Client: How can a nanobody grip a surface that mixes exposed aromatic and aliphatic side chains with charged ones? It has to cover the greasy parts without stranding a charge away from water. My target is mycothiol maleylpyruvate isomerase from Amycolatopsis, possibly a single domain of it.

Target: MADWTRRLAHEFAIHRLDAESALAEPPVTRYRTEFAEDGIDEFLAFLTPRRARPSGREGIVQVSTDTRTWTVLLQPDGPPMLGEGVPDLTLAGPADEVYRALWGRPNHAENVGDATLLEPLAAP

Starting nanobody: QVQLVESGGGSVQPGGSLRLSCVVSGYTSSIDAVGWFRQVPGKGLEWVSGIERKPNPAYYADSVKGRFTISQDNAKNTVYLQMNSLKPEDTAMYYCAALELHPRLGHSRGYWGKGTQVTVSS

Here is the predicted structure of the unmutated complex.
Amino acid sequence: MADWTRRLAHEFAIHRLDAESALAEPPVTRYRTEFAEDGIDEFLAFLTPRRARPSGREGIVQVSTDTRTWTVLLQPDGPPMLGEGVPDLTLAGPADEVYRALWGRPNHAENVGDATLLEPLAAP
Amino acid sequence: QVQLVESGGGSVQPGGSLRLSCVVSGYTSSIDAVGWFRQVPGKGLEWVSGIERKPNPAYYADSVKGRFTISQDNAKNTVYLQMNSLKPEDTAMYYCAALELHPRLGHSRGYWGKGTQVTVSS
Repeated sequence: MADWTRRLAHEFAIHRLDAESALAEPPVTRYRTEFAEDGIDEFLAFLTPRRARPSGREGIVQVSTDTRTWTVLLQPDGPPMLGEGVPDLTLAGPADEVYRALWGRPNHAENVGDATLLEPLAAP
Repeated sequence: QVQLVESGGGSVQPGGSLRLSCVVSGYTSSIDAVGWFRQVPGKGLEWVSGIERKPNPAYYADSVKGRFTISQDNAKNTVYLQMNSLKPEDTAMYYCAALELHPRLGHSRGYWGKGTQVTVSS
């Protein structure tokens, strides 16, 4: 999926959660696994490495779904970057829950380890 | 307030065609892009296609590229999804969505319709 197409698709998708939460009886949107994993990959591989603000923290965050894993290096002086290492925090769960977690929306993803490392990684 | 109403869904046999319509009303000049999503039974929500208002490039998910065509009639504030060579896998509730990327309050906004059902079965 082209970078701009990918960006637009996930912008639409994240705003669906916000639109649903404004309803009196909001349904719970479930994202298809492949779409959610594409969104996680876009977030970690494309968006976070291009942040202007540095992470302000050092640490290793593993992001895992049932089928995929990303390892993210938090650097005090730079943006988060994909890499390798033994994680200080593991964020794990079904792909749609992890996708929600990275975008700072309600979710049931699990945090194992130093949960304070999620803040510099996730969207505000 | 922006409102979106989908229509044109129905039942069709494999290999058939349907055209979906999405009528956008309200503050339509603020809308930067319109897209189609589908909720696949048992699988969840996924993106299908999108079109920018200006300029008008169109975008497609790989699973529909070459079979679906998104277009718009700005005079009618309507976006269309022409769906050809339909497969049982295309069975889903189809949603239209609109994006306002640069609202005055600084936050992008998304608007969604209630959906129209497409069923492809023999």

Consultant: Every structure here, and every gain, loss or tie, is a computed estimate rather than a measurement. Numbering runs sequentially along each chain, with no antibody scheme. The site is mainly a helix spanning target W4 to A19, plus the stretch from T29 to F35. Edits always refer to the binder and are made on the template, meaning the best design so far.

Client: Take R109K in CDR3, where the arginine only grazes target H15. Does this design hold on as well as before?

Consultant: Yes, just as well, the prediction says. Lysine keeps both the positive charge and the faint contact with H15.

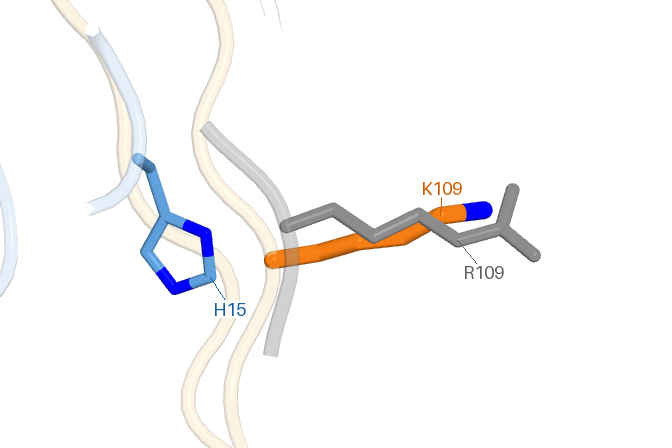
R109K beside target H15, with the old side chain gray, the new one orange and the target's residues blue. Each close-up shows one of several predicted models, with close polar atoms joined by dashes; the text goes by what most predictions agree on, which may be fewer bonds.

Client: R109N removes the charge from that same spot near target H15. Stronger or weaker?

Consultant: Neither; predicted binding is about equal. Asparagine also brushes H15, so neither length nor charge seems important here. The template stays.

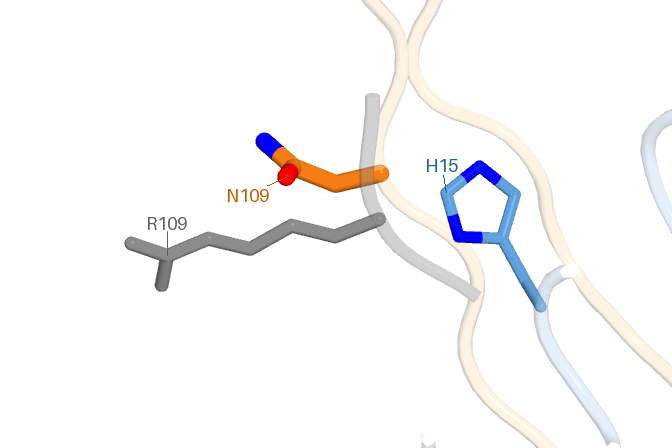
R109N beside target H15.

Client: Consider Y59F+L99F+S108H+G110L. Y59 in CDR2 rests on target W4 and T5. In CDR3, L99 lies against target L8, E11 and F12, S108 hydrogen-bonds to E11 and H15, and G110 skims H15. Upgrade or downgrade?

Consultant: A large predicted downgrade, with no reliable binding arrangement. The added CDR3 bulk may crowd the helix, but no single edit can be blamed.

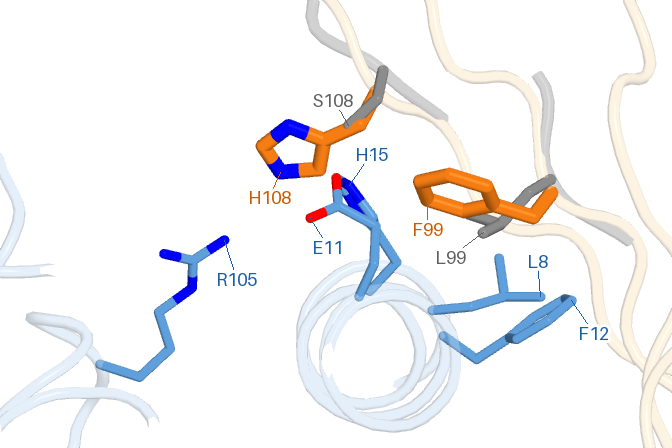
L99F and S108H laid onto the template's pose, with target L8, E11, F12, H15 and R105.

Client: In CDR3, A97 sits against target F12, while G110 just reaches target H15. What's A97P+G110E likely to do to binding?

Consultant: Likely diminish it sharply. The model finds no convincing placement. Proline could distort the base of the loop, or glutamate could be repelled by target E11; this design cannot separate those possibilities.

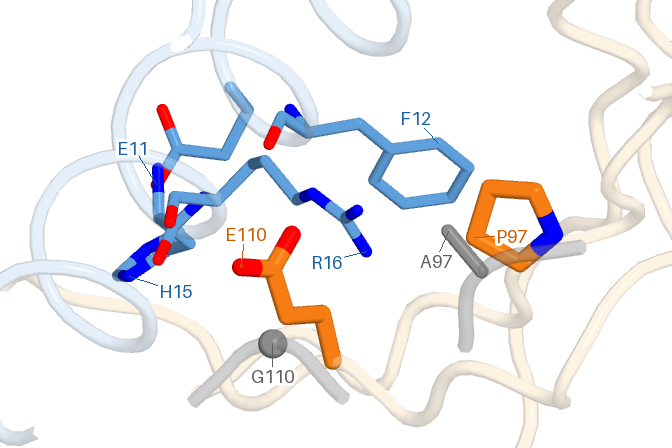
A97P and G110E with target E11, F12, H15 and R16.

Client: A98, also in CDR3, hardly meets target F12. Does A98T make a weaker binder?

Consultant: Not weaker, just equivalent in the prediction. Threonine is equally marginal to F12, suggesting that this side chain lies mostly outside the interface.

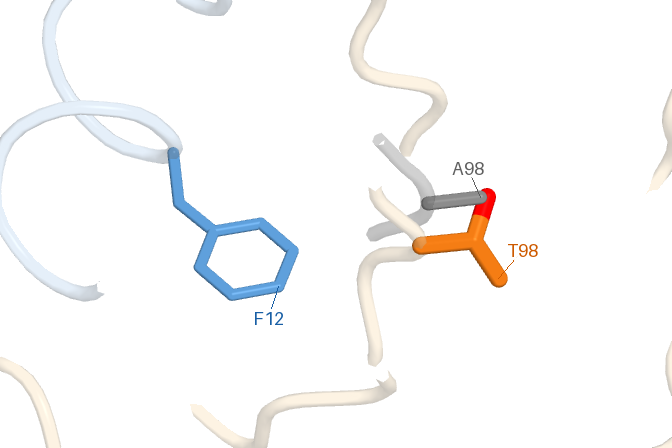
A98T near target F12.

Client: S108L alone replaces the serine that hydrogen-bonds to target E11 and H15. Does the design keep its hold?

Consultant: No, it is predicted to hold on far less well, and its placement becomes uncertain. Leucine cannot form those bonds and puts greasy bulk beside polar groups. Either could matter in this template.

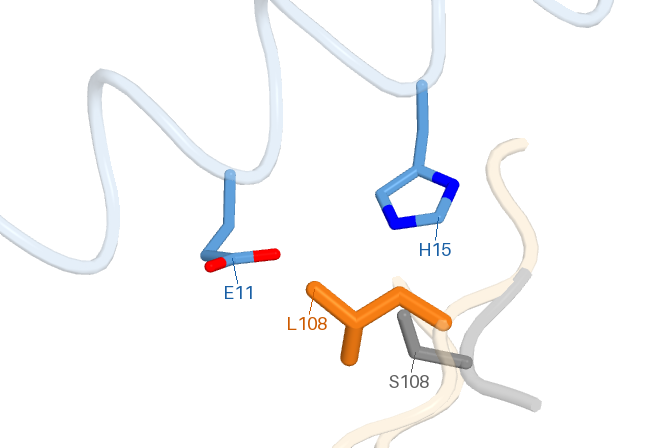
S108L with target E11 and H15.

Client: Now E52V+Y59V+L99M+G110F. E52 in CDR2 leans on target W4, Y59 on W4 and T5, and L99 on L8, E11 and F12, while G110 grazes H15. Stronger or weaker?

Consultant: Much weaker, as computed, with no trustworthy pose to inspect. All the replacements are hydrophobic, so greasiness alone seems insufficient, though the responsible edit is unknown.

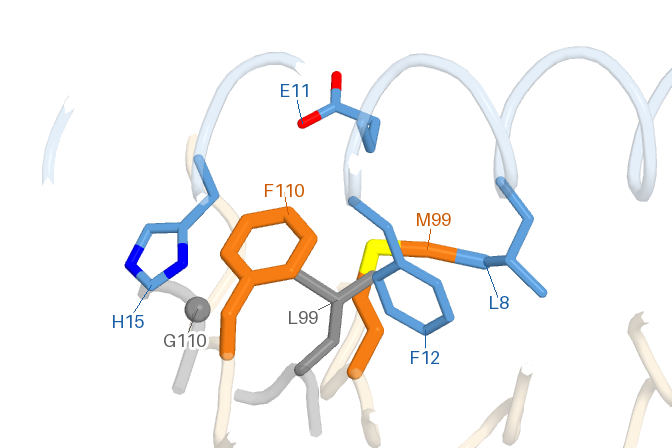
L99M and G110F with target L8, E11, F12 and H15.

Client: A98Y puts a ring where alanine scarcely reaches target F12. Is that a step up or down?

Consultant: Essentially a lateral move in the prediction. Even tyrosine only brushes F12, which fits a side chain pointing away from the target.

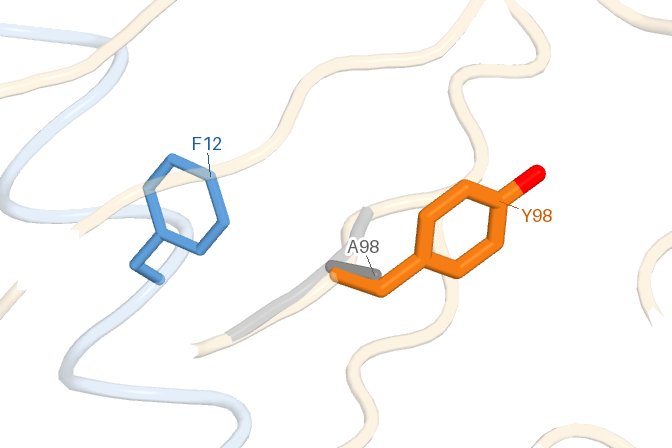
A98Y near target F12.

Client: G35, by CDR1, makes only glancing contact with target F12. What is G35D likely to do?

Consultant: Likely diminish binding greatly; no dependable pose emerges. In the template's arrangement, aspartate would face target L8, A9 and F12. Burying a charge among those nonpolar side chains is probably costly.

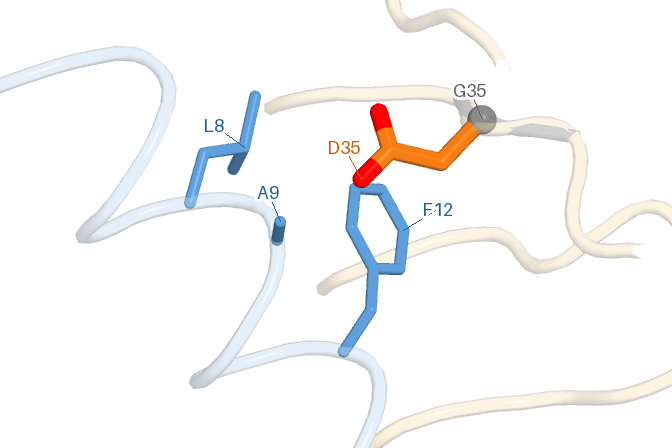
G35D laid onto the template's pose, with target L8, A9 and F12.

Client: E52N+Y59G changes the glutamate against target W4 and the tyrosine against W4 and T5. Does it weaken or strengthen the binder?

Consultant: It is predicted to strengthen it, and this design becomes the template. N52 keeps the W4 contact, while G59 nearly lets go of W4 and T5. Removing a charge or a ring may let CDR2 settle better, but neither edit is isolated. Binder R38 also comes near target R32, a pairing of like charges that would not explain the gain.

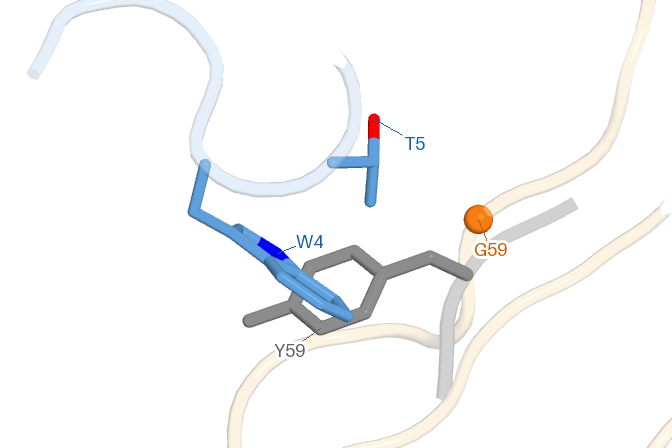
Y59G with target W4 and T5.

Client: On that template, G35 grazes target F12, and G59 grazes target W4 and T5. Does G35A+G59M hold on as well?

Consultant: No, less well, according to the model. A35 now meets F12 properly and M59 lies against W4 and T5, so extra contact does not guarantee a better design.

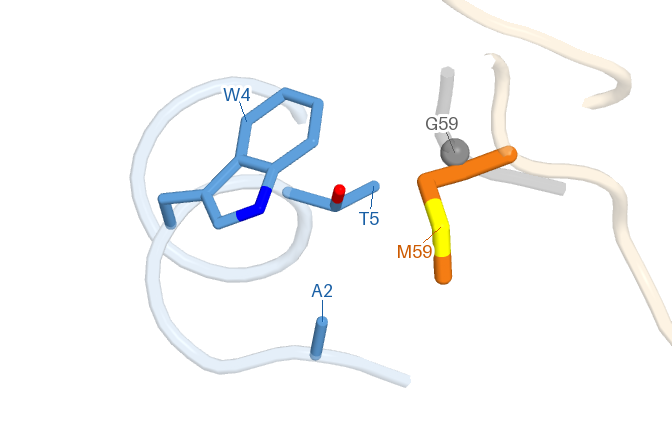
G59M with target A2, W4 and T5.

Client: And G59M alone, replacing that light touch on target W4 and T5: stronger or weaker?

Consultant: Weaker, by prediction. Methionine again contacts both, and binder R38 moves away from target R32. This edit could account for the previous loss without A35. Position 59 may favor minimal bulk or glycine's backbone freedom.

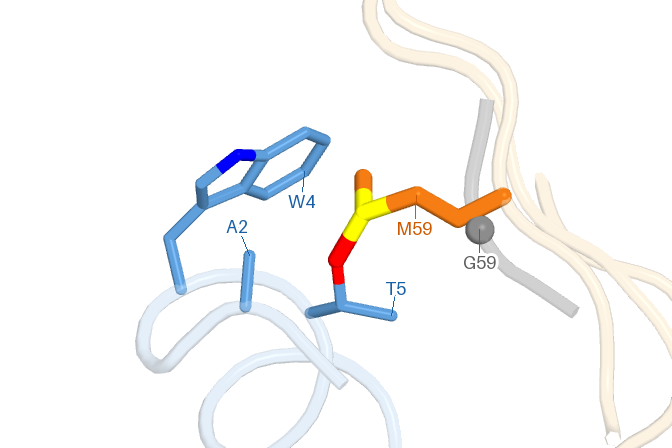
G59M as a single edit, with target A2, W4 and T5.

Client: Next is S29F+N56D+G59Y+R109S. S29 in CDR1 has no steady contact, N56 in CDR2 rests on target W4, G59 skims W4 and T5, and R109 skims H15. How does it compare with the template?

Consultant: A predicted downgrade. F29 stays clear of the target and S109 remains peripheral. Y59 reaches T5, but D56 loses W4. The charge at 56 and restored bulk at 59 are plausible causes, though neither is proven.

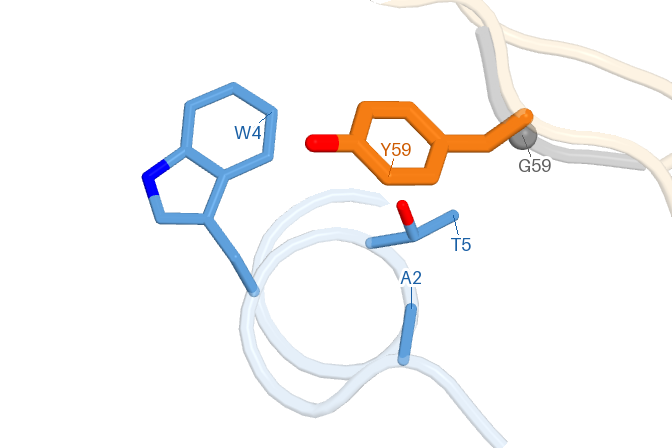
G59Y with target A2, W4 and T5.

Client: G59M+G110L replaces the glycine near target W4 and T5 and the one near target H15. What's the likely effect?

Consultant: Likely far poorer binding, with no credible pose. G59M alone costs less, so leucine at 110 appears to add harm in this setting, perhaps by crowding CDR3.

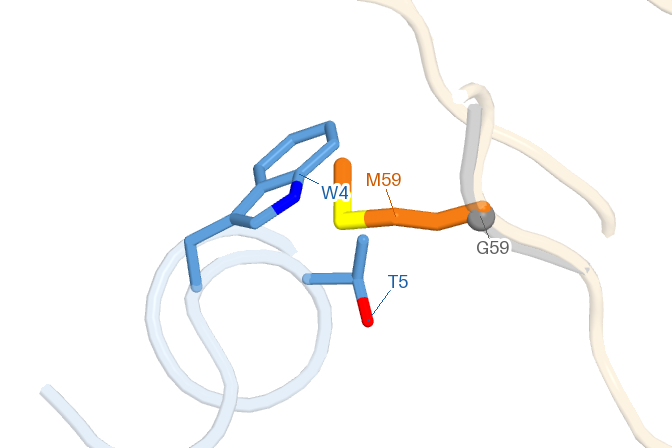
G59M laid onto the template's pose, with target W4 and T5.

Client: Take G35A+N52H+N56L+L99G. G35 grazes target F12, N52 and N56 both touch target W4, and L99 covers L8, E11 and F12. Is this a weaker binder?

Consultant: Not weaker; stronger, in fact, as modelled, and it is the new template. A35 fits against L8 and F12, H52 and L56 both meet W4, and G99 only brushes F12. Binder S108 loses its hydrogen bonds to target E11 and H15, so those are dispensable here. Removing L99 may let the helix sit differently while L56 gives W4 a nonpolar partner, but the credit belongs to the set.

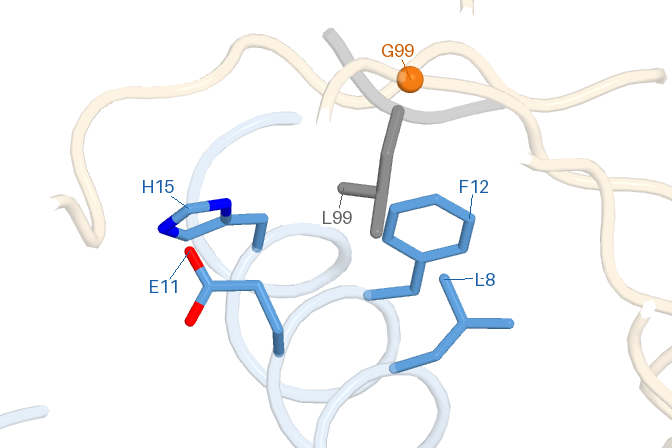
L99G with target L8, E11, F12 and H15.

Client: G110 now has no steady target contact. Does G110I hold on as well as the template?

Consultant: Yes, and even better in the prediction, so it is carried forward. Isoleucine nestles against target F12 and H15, while binder W112 gives up its F12 contact. Earlier designs with larger residues at 110 fare badly, but all have other edits and a residue larger than glycine at 99. G99 may have made room, or isoleucine's shape may simply fit better.

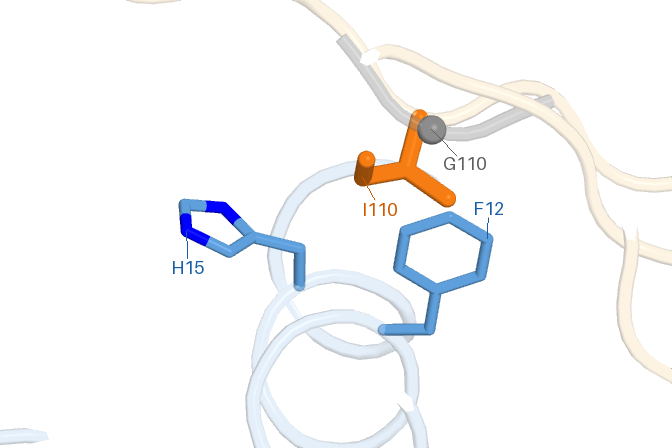
G110I with target F12 and H15.

Client: L56 lies against target W4, and G99 just reaches target F12. Is L56D+G99R stronger or weaker?

Consultant: Weaker, as computed. R99 contacts target L8 and F12 and forms a salt bridge with E11, and binder W112 regains F12. However, D56 lets go of target W4, as does binder L101. Binder A35 also loses target L8, and binder Y95 loses target R16. The salt bridge apparently cannot offset the disturbed packing, whichever edit causes it.

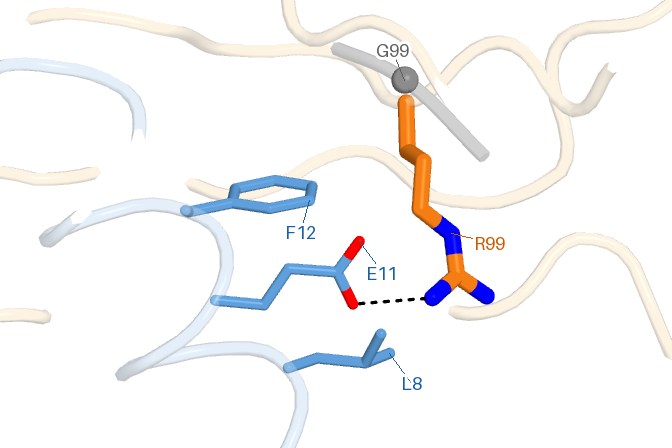
G99R with target L8, E11 and F12.

Client: In A35W+H107Q, the alanine sits against target L8 and F12, while H107 in CDR3 has no steady contact. Upgrade or downgrade?

Consultant: A large predicted downgrade. Q107 stays off the target. W35 spreads over target W4, L8, A9 and F12, and binder I110 reaches target E11. But W4 loses its contact with binder L101 and its hydrogen bond to the backbone of binder P57. Tryptophan probably wedges the surfaces out of position, though it is not tested alone.

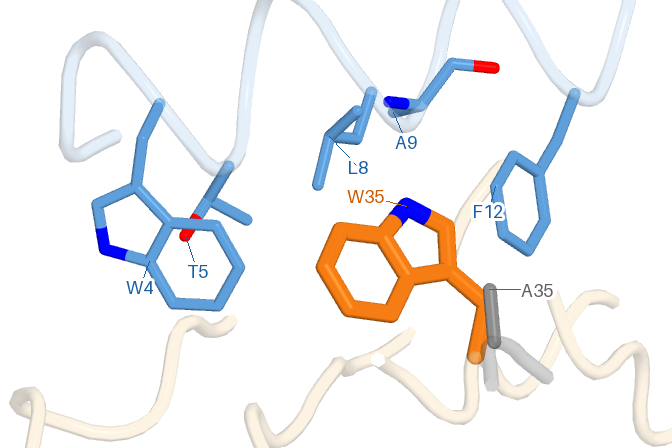
A35W with target W4, T5, L8, A9 and F12.

Client: Which design is best overall?

Consultant: The template that gains I110. Relative to the start it carries G35A+E52H+N56L+Y59G+L99G+G110I, and it is predicted to bind far better, with a confidently modelled interface.

Final nanobody: QVQLVESGGGSVQPGGSLRLSCVVSGYTSSIDAVAWFRQVPGKGLEWVSGIHRKPLPAGYADSVKGRFTISQDNAKNTVYLQMNSLKPEDTAMYYCAAGELHPRLGHSRIYWGKGTQVTVSS

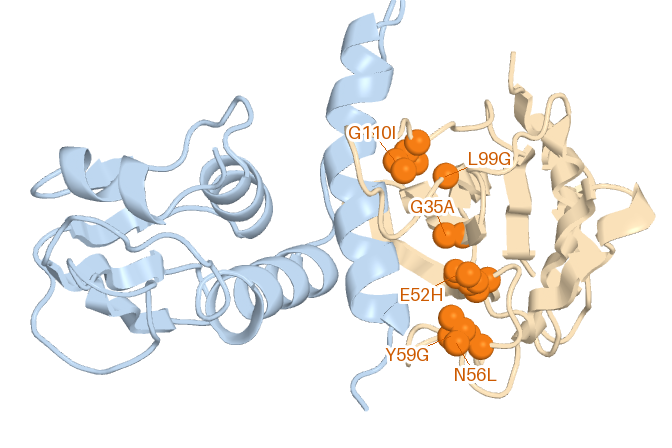
The final complex, with the target pale blue, the binder pale orange and the side chains that differ from the start as orange spheres.

Client: So what does this target want from a binder?

Consultant: The predictions favor snug, mostly nonpolar cover along the helix. Target F12 is surrounded by binder A35, F37, A97 and I110, with the isoleucine also reaching target H15. Target W4 takes uncharged partners in binder H52, L56 and L101, plus a hydrogen bond from the P57 backbone. Binder A35 and L101 also cover target L8.

The framework supplies much of the rest, although no design tests it. Binder W47 lies on target T5, A9 and F35, and binder Y95 and W112 flank target R16. Binder L45 forms backbone hydrogen bonds with target R30 and R32, and binder E46 makes a salt bridge to that R32.

Elsewhere the predictions favor small residues: alanine at binder position 35 and glycine at 59 and 99, though only 59 is probed by a single edit. Positions 98 and 109 tolerate the replacements tried. Avoid aspartate at 35, methionine at 59 and leucine at 108, and be wary of tryptophan at 35 and aspartate at 56. Judge bulk at 110 together with its neighbors, and weigh each new contact against the ones it displaces.